# Nanobody binder against the mRNA interferase RelE/StbE

The target is the mRNA interferase RelE/StbE from Desulfovibrio, a toxin of the RelE family, whose members cut messenger RNA. The sequence used here may be a single domain of it.

Target sequence: MLKRRVTKDADKAIDKMPDKQFCQIYDAMEALRVNPEPEDSKELISNIRPKRRRKDIGEYRIIYWYDDECLYIDVIGKRNDKEVYKQAKRKGII

The binder is a nanobody of 113 residues. Residues are numbered sequentially along each chain, not by an antibody scheme.

Starting nanobody: QVQLQESGGGLVQPGGSLRLSCAASGTTFSLFDMGWYRQAPGKERELVASIISGKLTKYAESVEGRFTISRDNVKNTLYLQMNSLKPEDTAMYYCRDEFDGSWGQGTQVTVSS

A model of the two together, with the target as the first chain:
């Protein structure tokens, strides 16, 4: 099972979530620690390394990557909101 | 590697209060999974309070209702508010980053009349 690091931006997004959505995101993060490439995840198209993946949970999208030891949660935001895209660009991961 | 420094310990009378701080440096990640531990002389280090997944808090039974863990990610600081202190709370208090197991150097709390 992978360890977990969360960026401050992703933590802020989690902090703002209602309890139902937090439980869904918590469960998704725990599942990603066991299997970081579930069938419903997708690799992002980018020249930036390491390659990031996305996983959608309800109205939210998690942008993440992983190595042999750790799951890294870079951005969490609403799937249809430009905010996830803006954050990813600011972080240089796309 | 996270570097942790505790402060705010001291000598206090029973029934008094103290607020411990743990300043974190050397990381750009969130203080997402963090804990306070304590060790009295001759005893094993024990968990006092933790924050898990940024939101979930847990407390040792002996301190529940008296101690409150909190954090400020802007200041990169973890806090422990300790109220209604008892002589049995006397110990060296340590903060820990639960991700990589890093410890602070500790701050002494002594509760004595």
């Amino acid at each position: 099972m992978l360890k977990r690091r969360v960026t401050k931006d992703a933590d802020k997004a989690i902090d703002k979530m209602p309890d139902k959505q937090f439980c869904q995101i918590y469960d998704a993060m725990e599942a990603l620690r066991v299997n970081p490439e579930p069938e419903d995840s997708k690799e992002l198209i980018s020249n930036i390394r390491p390659k990031r993946r996305r996983k959608d949970i309800g109205e939210y999208r998690i942008i993440y990557w992983y190595d042999d030891e750790c799951l890294y949660i870079d951005v969490i935001g609403k799937r249809n909101d430009k905010e996830v895209y803006k954050q990813a660009k600011r972080k240089g991961i796309i | 590697q996270v570097q942790l420094q505790e402060s705010g310990g001291g000598l206090v009378q029973p029934g008094g209060s103290l607020r411990l701080s743990c300043a974190a440096s050397g990381t750009t990640f969130s203080l997402f999974d963090m804990g306070w531990y304590r060790q009295a002389p001759g005893k094993e280090r024990e968990l006092v309070a933790s924050i898990i997944s940024g939101k979930l808090t847990k407390y040792a039974e002996s301190v529940e209702g008296r101690f409150t863990i909190s954090r400020d990610n802007v200041k990169n600081t973890l806090y422990l508010q300790m109220n209604s202190l008892k002589p049995e709370d006397t110990a060296m208090y340590y903060c820990r980053d639960e991700f990589d197991g890093s410890w602070g150097q500790g701050t002494q709390v002594t509760v004595s009349s």

The structures and the outcomes below all came from computation; nothing was measured in a laboratory.

In its modelled pose, the starting nanobody sat over a strand and the neighboring helices of the target. From its first loop (CDR1), Phe29 lay against the target's Arg5, Val6, Thr7 and Tyr72. Ser30 paired backbone to backbone with the target's Val6 and hydrogen-bonded to its Asp11. Phe32 filled a patch made by the target's Arg4, Val6, Asp11, Ile14 and Met29, and Asp33 formed a salt bridge with Arg4. In the second loop (CDR2), Ser53 hydrogen-bonded to the target's Arg4, while Lys55 and Leu56 rested against its Phe22. The third loop (CDR3) brought two acids, Asp97 and Asp100, to the target's Arg5, and placed Phe99 against its Lys3 and Arg4. Three framework residues, Arg71, Asn73 and Asn76, reached the target's Lys8 and Asp11.

Each trial below was built on the best design so far and compared with it.

## 1. Arginine in place of Phe32

The interaction made by the variant with arginine in place of Phe32 was predicted to lose strength against the best design so far, which remained the start. The binder's Phe32 had sat in CDR1 against the target's Arg4, Val6, Asp11, Ile14 and Met29, a largely greasy patch with charged edges. The model gave no reliable placement for the arginine, so its new contacts are unknown. A likely reason is that a charged side chain is a poor substitute for an aromatic ring beside Val6, Ile14 and Met29, with Arg4 adding a like charge.

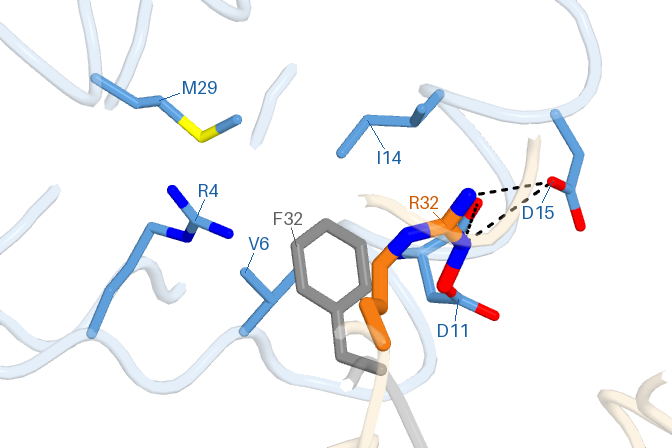
The binder's Phe32 (gray) and its arginine replacement (orange), with the target's Arg4, Val6, Asp11, Ile14, Asp15 and Met29 in blue. Dashes in these pictures mark polar contacts in a single prediction; a bond that most other predictions lack is treated as absent in the text.

## 2. Leucine in place of Ser30, with lysine in place of Asp100

Together, leucine in place of Ser30 and lysine in place of Asp100 were predicted to weaken binding to the target, and the start was kept. Ser30, in CDR1, had paired with the target's Val6 through its backbone and hydrogen-bonded to Asp11. Asp100, in CDR3, had formed a salt bridge with the target's Arg5. Neither new residue was placed with confidence. Lysine would set a positive charge near Arg5 where a negative one had been, which may have hurt, but the pair does not show how much each replacement contributed.

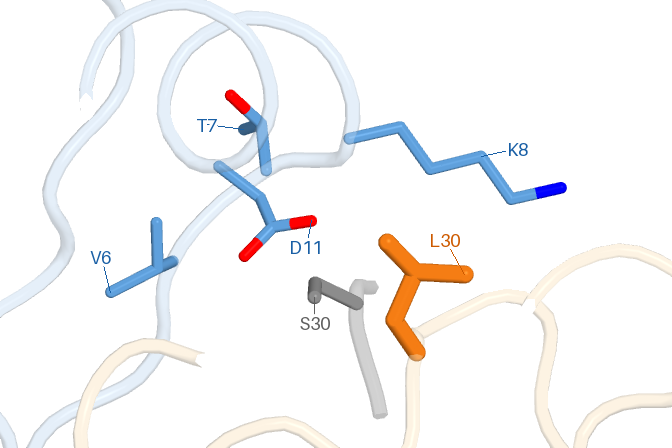
Leucine in place of the binder's Ser30, with the target's Val6, Thr7, Lys8 and Asp11.

## 3. Aspartate in place of Thr28, with arginine in place of Phe32

The variant with aspartate in place of Thr28 and arginine in place of Phe32 was computationally annotated as affinity-lowering, so the start still stood. Thr28, at the edge of CDR1, had made only slight contact with the target's Lys8. Phe32 had its broad contact with the patch around the target's Val6 and Ile14. The model was unsure of the pose for both new residues. Arginine at position 32 had already been predicted to be harmful alone, so this trial says little about aspartate at position 28.

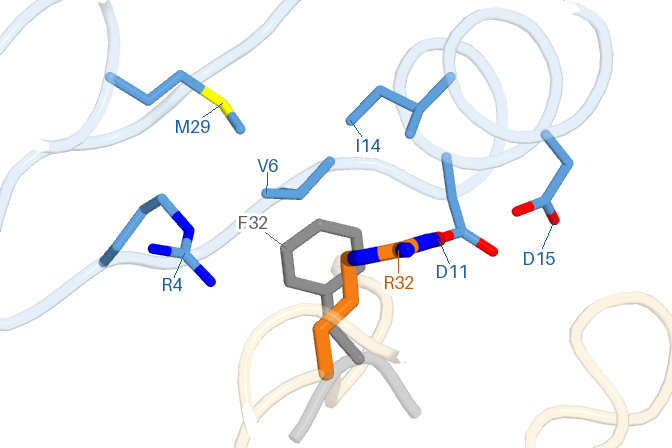
Arginine in place of the binder's Phe32 in the double variant, with the target's Arg4, Val6, Asp11, Ile14, Asp15 and Met29.

## 4. Glutamine in place of Ser30

For glutamine in place of Ser30, the predicted binding verdict was unfavorable, and the start was retained. The serine had been in close contact with the target's Lys8 and Asp11, with a hydrogen bond to Asp11 and a backbone pairing with Val6. No trustworthy pose came out for the glutamine. It is polar, as serine is, so loss of polarity cannot be the explanation; its greater size at a close contact may be.

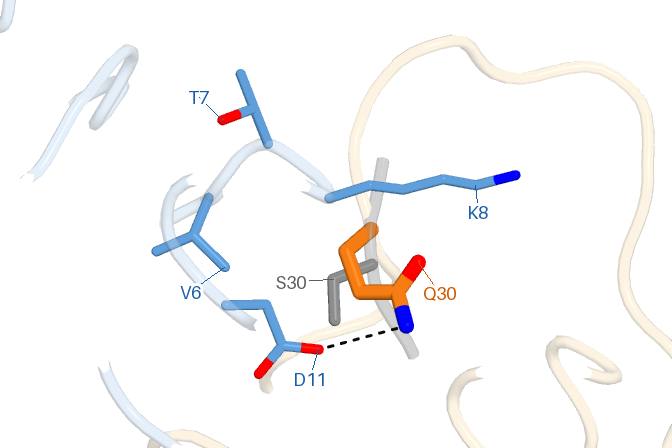
Glutamine in place of the binder's Ser30, with the target's Val6, Thr7, Lys8 and Asp11.

## 5. Arginine in place of Ser30, with methionine in place of Asp100

The binder bearing arginine in place of Ser30 and methionine in place of Asp100 was predicted to engage the target less tightly than the best design so far, still the start. At position 30, a small side chain touching the target's Lys8 and Asp11 gave way to a long, positively charged one. At position 100, the acid that had bridged to the target's Arg5 gave way to an uncharged residue, which cannot form that salt bridge. The new contacts could not be modelled with confidence, and the two effects cannot be separated.

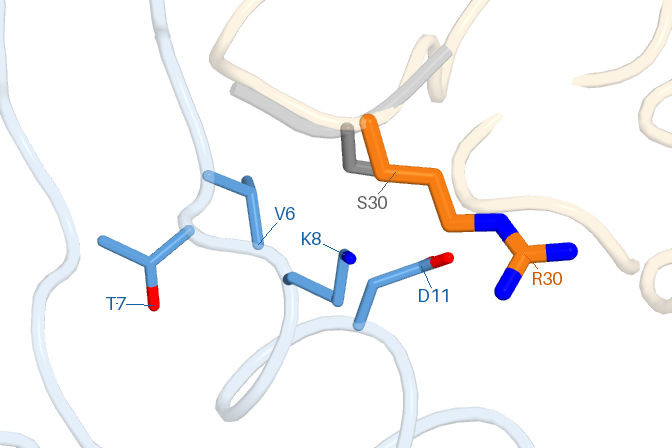
Arginine in place of the binder's Ser30, with the target's Val6, Thr7, Lys8 and Asp11.

## 6. Aspartate in place of Gly54

The interaction made by the variant with aspartate in place of Gly54 was predicted to gain a great deal of strength over the start, and the replacement was carried forward. Gly54, in CDR2, had only grazed the target's Asp11. In the new pose, Asp54 lay against the target's Asp15, and its backbone hydrogen-bonded to that residue. Its own negative charge sat close to that of Asp15, which would normally count against it.

Changes nearby may explain the gain better: the binder's Phe32 now also met the target's Tyr26, and its Ile52 met Phe22 and Tyr26, adding greasy and aromatic contact. Ser53 gave up its hydrogen bond to Arg4 and its contact with Tyr26.

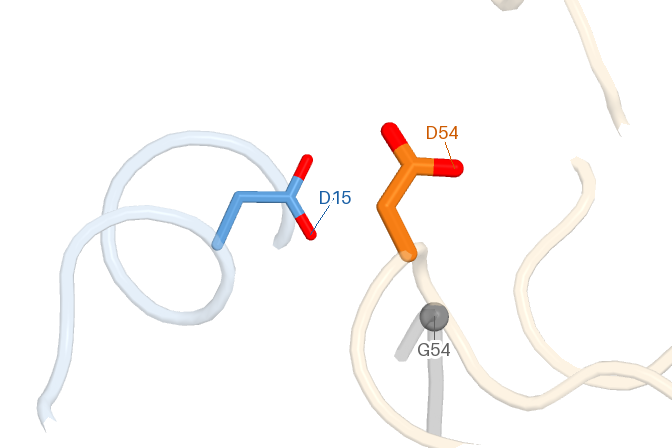
Aspartate in place of the binder's Gly54, with the target's Asp15 and the old binder laid onto the new pose.

## 7. Leucine in place of Ser30

Leucine in place of Ser30 was predicted to weaken binding to the target by a large margin, so the design with Asp54 was kept. This time the replacement stood alone. The serine had kept its backbone pairing with the target's Val6 and its hydrogen bond to Asp11, and the model offered no dependable contacts for the leucine. A greasy side chain cannot replace serine's hydrogen bond to Asp11, which is a plausible part of the loss.

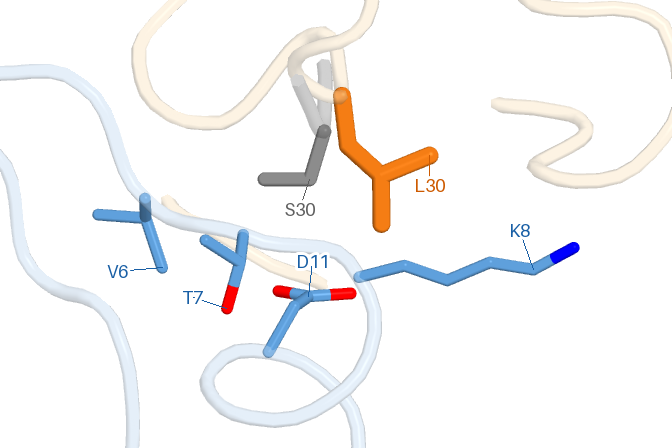
Leucine in place of the binder's Ser30, with the target's Val6, Thr7, Lys8 and Asp11.

## 8. Tyrosine in place of Phe29, with glutamate in place of Asp33

The variant with tyrosine in place of Phe29 and glutamate in place of Asp33 was annotated by prediction as affinity-enhancing, and both replacements were carried forward. Tyr29 kept the aromatic contacts of Phe29 with the target's Arg5, Val6, Thr7 and Tyr72. Glu33 kept the salt bridge with the target's Arg4 and added a hydrogen bond and close contact with Tyr26. Glutamate is longer than aspartate by one carbon, which may have helped it reach Tyr26. The contacts changed mainly at position 33, but neither replacement was tested alone, so the credit stays shared.

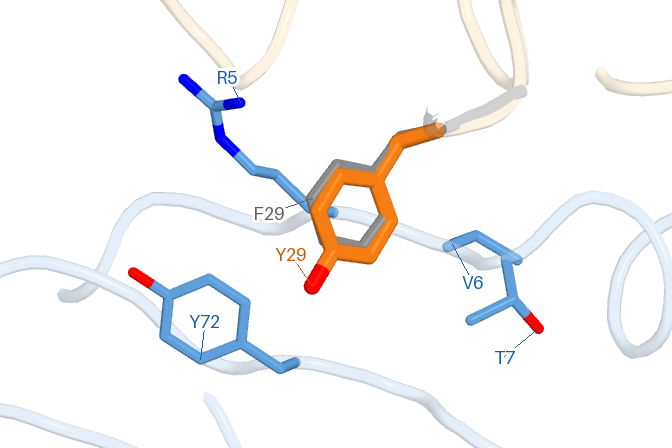
Tyrosine in place of the binder's Phe29, with the target's Arg5, Val6, Thr7 and Tyr72.

## 9. Tyrosine in place of Asp54

For tyrosine in place of Asp54, the predicted binding verdict was unfavorable, and the best design so far kept its aspartate. The new ring lay against the target's Asp15 and removed the like charge beside it, which might have been expected to help. Elsewhere, the binder's Asp100 gained contact with the target's Arg5, but Glu33 lost its contact with Tyr26. A bulky aromatic ring may simply suit the spot beside a charged aspartate poorly; the contacts do not settle it.

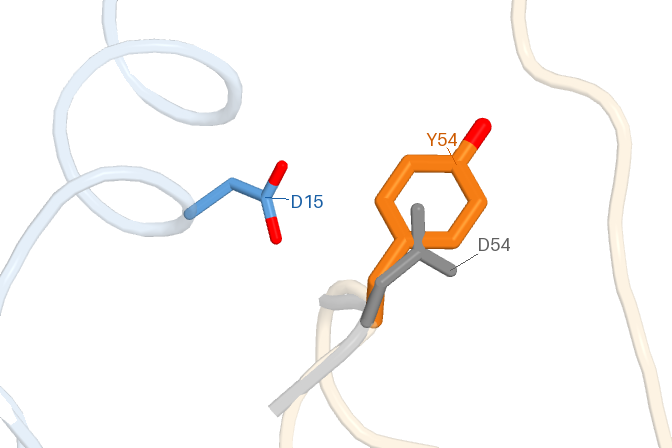
Tyrosine in place of the binder's Asp54, with the target's Asp15.

## 10. Tyrosine in place of Thr28, with arginine in place of Phe32

The binder bearing tyrosine in place of Thr28 and arginine in place of Phe32 was predicted to engage the target far less tightly than the best design so far, which was unchanged. Phe32 by now touched the target's Tyr26 as well as Arg4, Val6, Asp11, Ile14 and Met29, so there was more aromatic contact to lose. The model could not settle on a pose for either new residue. As before, the arginine clouds any reading of position 28.

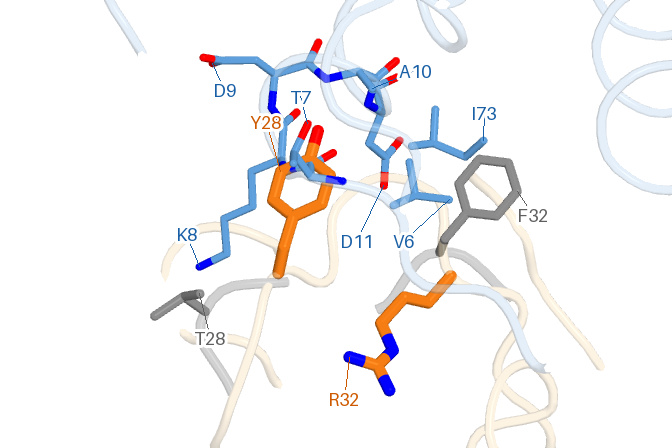
Arginine in place of the binder's Phe32 and tyrosine in place of its Thr28, laid onto the earlier design's pose, with the target's Val6, Thr7, Lys8, Asp9, Ala10, Asp11 and Ile73.

## 11. Asparagine in place of Phe99

The interaction made by the variant with asparagine in place of Phe99 was predicted to gain strength over the best design so far, and the asparagine was carried forward. Phe99, in CDR3, had rested against the target's Arg4, Glu30 and Arg33, all charged. Asn99 gave up Glu30 and Arg33 but held Arg4 by a backbone-to-backbone hydrogen bond and a further hydrogen bond. The likely reason is polarity: an amide side chain can hydrogen-bond with arginine, and a phenyl ring has no such group. The binder's Asp100 also gained contact with the target's Lys3, while Phe32 lost its contact with Asp11.

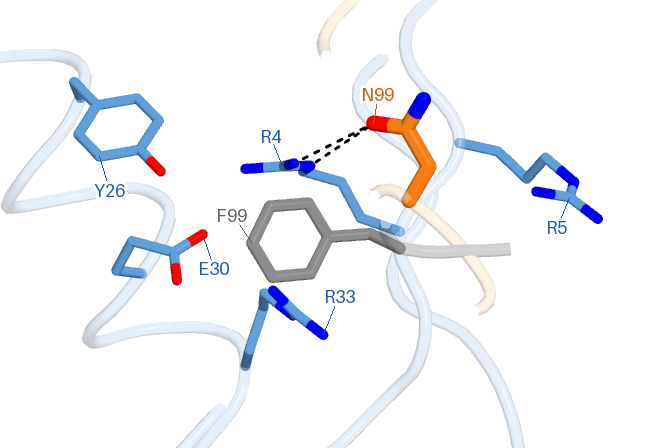
Asparagine in place of the binder's Phe99, with the target's Arg4, Arg5, Tyr26, Glu30 and Arg33.

## 12. Asparagine in place of Asp54

Asparagine in place of Asp54 was predicted to leave binding to the target about unchanged, and the aspartate stayed. Asp54 had touched the target's Asp15 and hydrogen-bonded to it through its backbone, with two negative charges close together. Asn54 stayed in contact and hydrogen-bonded to Asp15 without the like charge, though the backbone bond was gone. These changes may roughly cancel, which suggests that a negative charge is not essential at position 54.

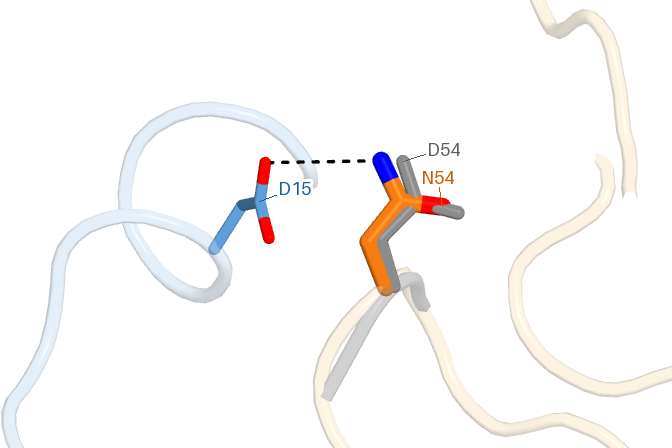
Asparagine in place of the binder's Asp54, with the target's Asp15.

## 13. Serine in place of Leu56

The variant with serine in place of Leu56 was annotated by prediction as roughly affinity-preserving, and the leucine was kept. Leu56, in CDR2, had touched only the target's Phe22, and Ser56 still touched it. Serine is smaller and polar, so the greasy bulk of leucine seems to matter little here.

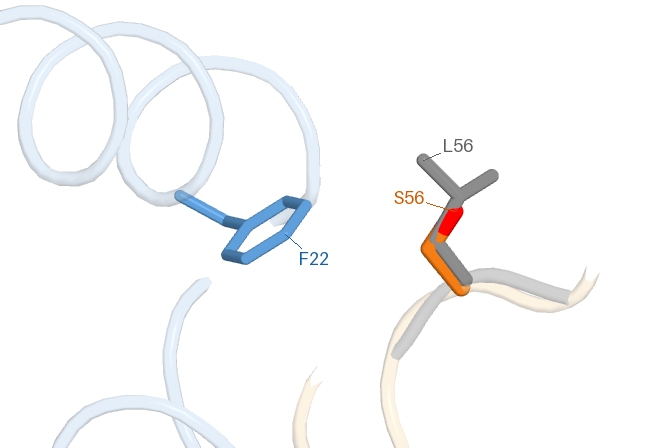
Serine in place of the binder's Leu56, with the target's Phe22.

## 14. Glycine in place of Tyr29, with phenylalanine in place of Asp54

For glycine in place of Tyr29 together with phenylalanine in place of Asp54, the predicted binding verdict was unfavorable, and neither was adopted. Tyr29 had covered the target's Arg5, Val6, Thr7 and Tyr72; Gly29, with no side chain, only brushed Val6 and Lys8. Phe54 still touched the target's Asp15 but lacked the backbone hydrogen bond. The lost aromatic contact at position 29 is a likely contributor, but tyrosine at position 54 had also been predicted to be harmful, so the blame cannot be divided.

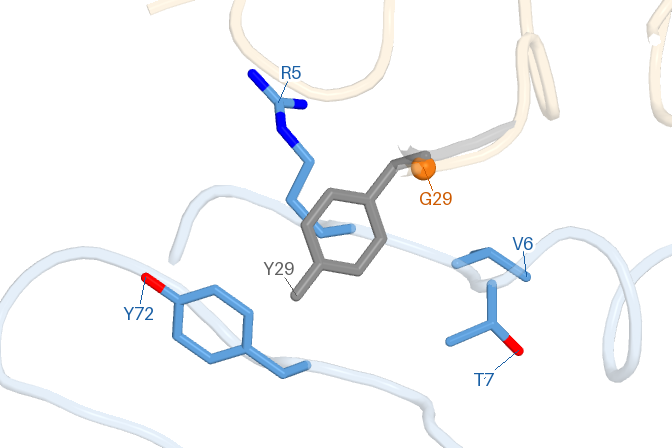
Glycine in place of the binder's Tyr29, with the target's Arg5, Val6, Thr7 and Tyr72.

## 15. Aspartate in place of Ser30

The binder bearing aspartate in place of Ser30 was predicted to engage the target less tightly than the best design so far, so the serine stayed. Here the new residue was clearly placed. Asp30 kept the backbone pairing with the target's Val6 and gained a salt bridge with Lys8. It also lost the hydrogen bond to Asp11 and set a like charge beside it, which probably outweighed the gain. The binder's Asn76 lost its hydrogen bond to Lys8 too.

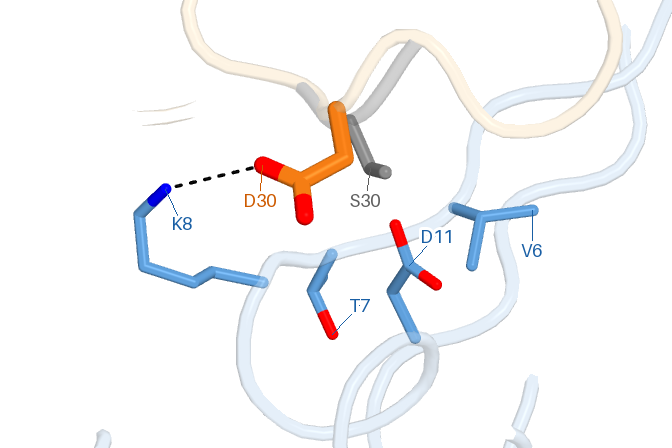
Aspartate in place of the binder's Ser30, with the target's Val6, Thr7, Lys8 and Asp11.

## 16. Phenylalanine in place of Ile52

The interaction made by the variant with phenylalanine in place of Ile52 was predicted to lose strength against the best design so far, which kept its isoleucine. Ile52, in CDR2, had touched the target's Phe22 and Tyr26, and Phe52 touched the same two. The losses came from its neighbors: Phe32 lost contact with Tyr26, though it regained Asp11, and Glu33 lost both its hydrogen bond to Tyr26 and its contact there. The larger ring may have crowded them away from Tyr26.

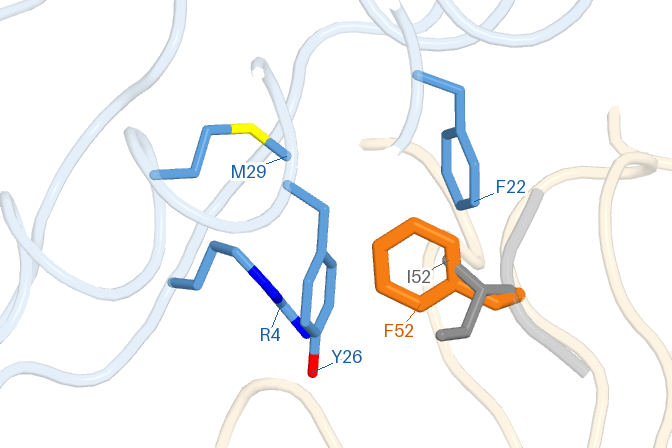
Phenylalanine in place of the binder's Ile52, with the target's Arg4, Phe22, Tyr26 and Met29.

## 17. Threonine in place of Ser53

Threonine in place of Ser53 was predicted to leave binding to the target about unchanged, and the serine was kept. Ser53, in CDR2, had hydrogen-bonded to the target's Asp11 and Asp15. Thr53 kept the bond to Asp15, lost the one to Asp11, and touched Asp11, Ile14 and Asp15. The binder's Lys55 gained a backbone hydrogen bond to Asp15 and lost contact with Ile14. Threonine retains serine's hydroxyl group, which may be why so little changed.

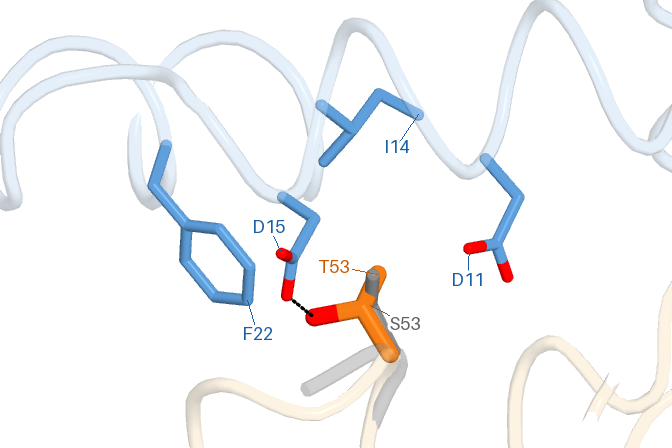
Threonine in place of the binder's Ser53, with the target's Asp11, Ile14, Asp15 and Phe22.

## The overall best design

The best design overall was the one reached in trial 11. It carries Tyr29, Glu33, Asp54 and Asn99, and was predicted to bind far more strongly than the start, with a confidently modelled interface.

Final nanobody: QVQLQESGGGLVQPGGSLRLSCAASGTTYSLFEMGWYRQAPGKERELVASIISDKLTKYAESVEGRFTISRDNVKNTLYLQMNSLKPEDTAMYYCRDENDGSWGQGTQVTVSS

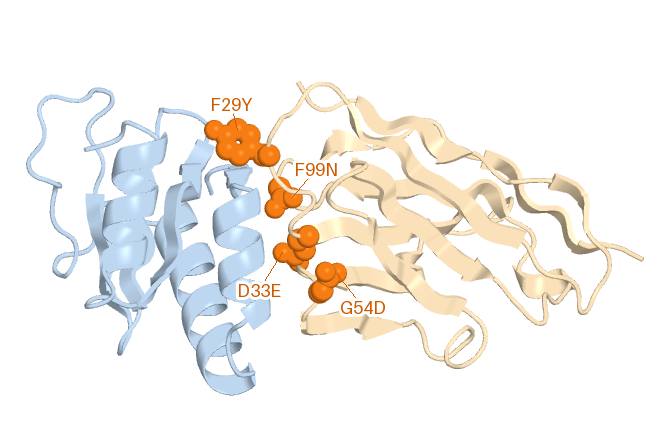
The whole final complex, with the target in pale blue, the binder in pale orange, and the side chains that differ from the start as orange spheres.

## What this target wants from a binder

The predictions favor a CDR1 that supplies most of the grip. Position 32 needs a greasy aromatic side chain against the target's Val6, Ile14, Tyr26 and Met29; arginine was unfavorable in every trial there, including the one where it stood alone. Position 30 favors small, polar serine beside the target's Lys8 and Asp11. Glutamine, leucine and aspartate each fared worse alone, and arginine did so in a pair. Position 29 appears to favor an aromatic ring, and position 33 an acid that reaches the target's Arg4 and Tyr26, though the evidence for both comes from paired replacements.

In CDR2, position 54 favors aspartate or asparagine beside the target's Asp15. Glycine was much weaker in prediction, and aromatic rings did worse, phenylalanine only in a pair. Isoleucine at position 52 is preferred to the larger phenylalanine near Phe22 and Tyr26. Positions 53 and 56 are tolerant: threonine and serine, respectively, changed little.

In CDR3, position 99 favors asparagine, which can hydrogen-bond to the target's Arg4, over phenylalanine. An acid at position 100 makes sense opposite the target's Arg5, but its replacements were tried only alongside changes at Ser30, so that advice is tentative. Position 28 remains open, since it was changed only together with Phe32.

What to avoid, on these predictions, is charge in the greasy patch under Phe32, bulk or added negative charge at Ser30, and large rings at positions 52 and 54.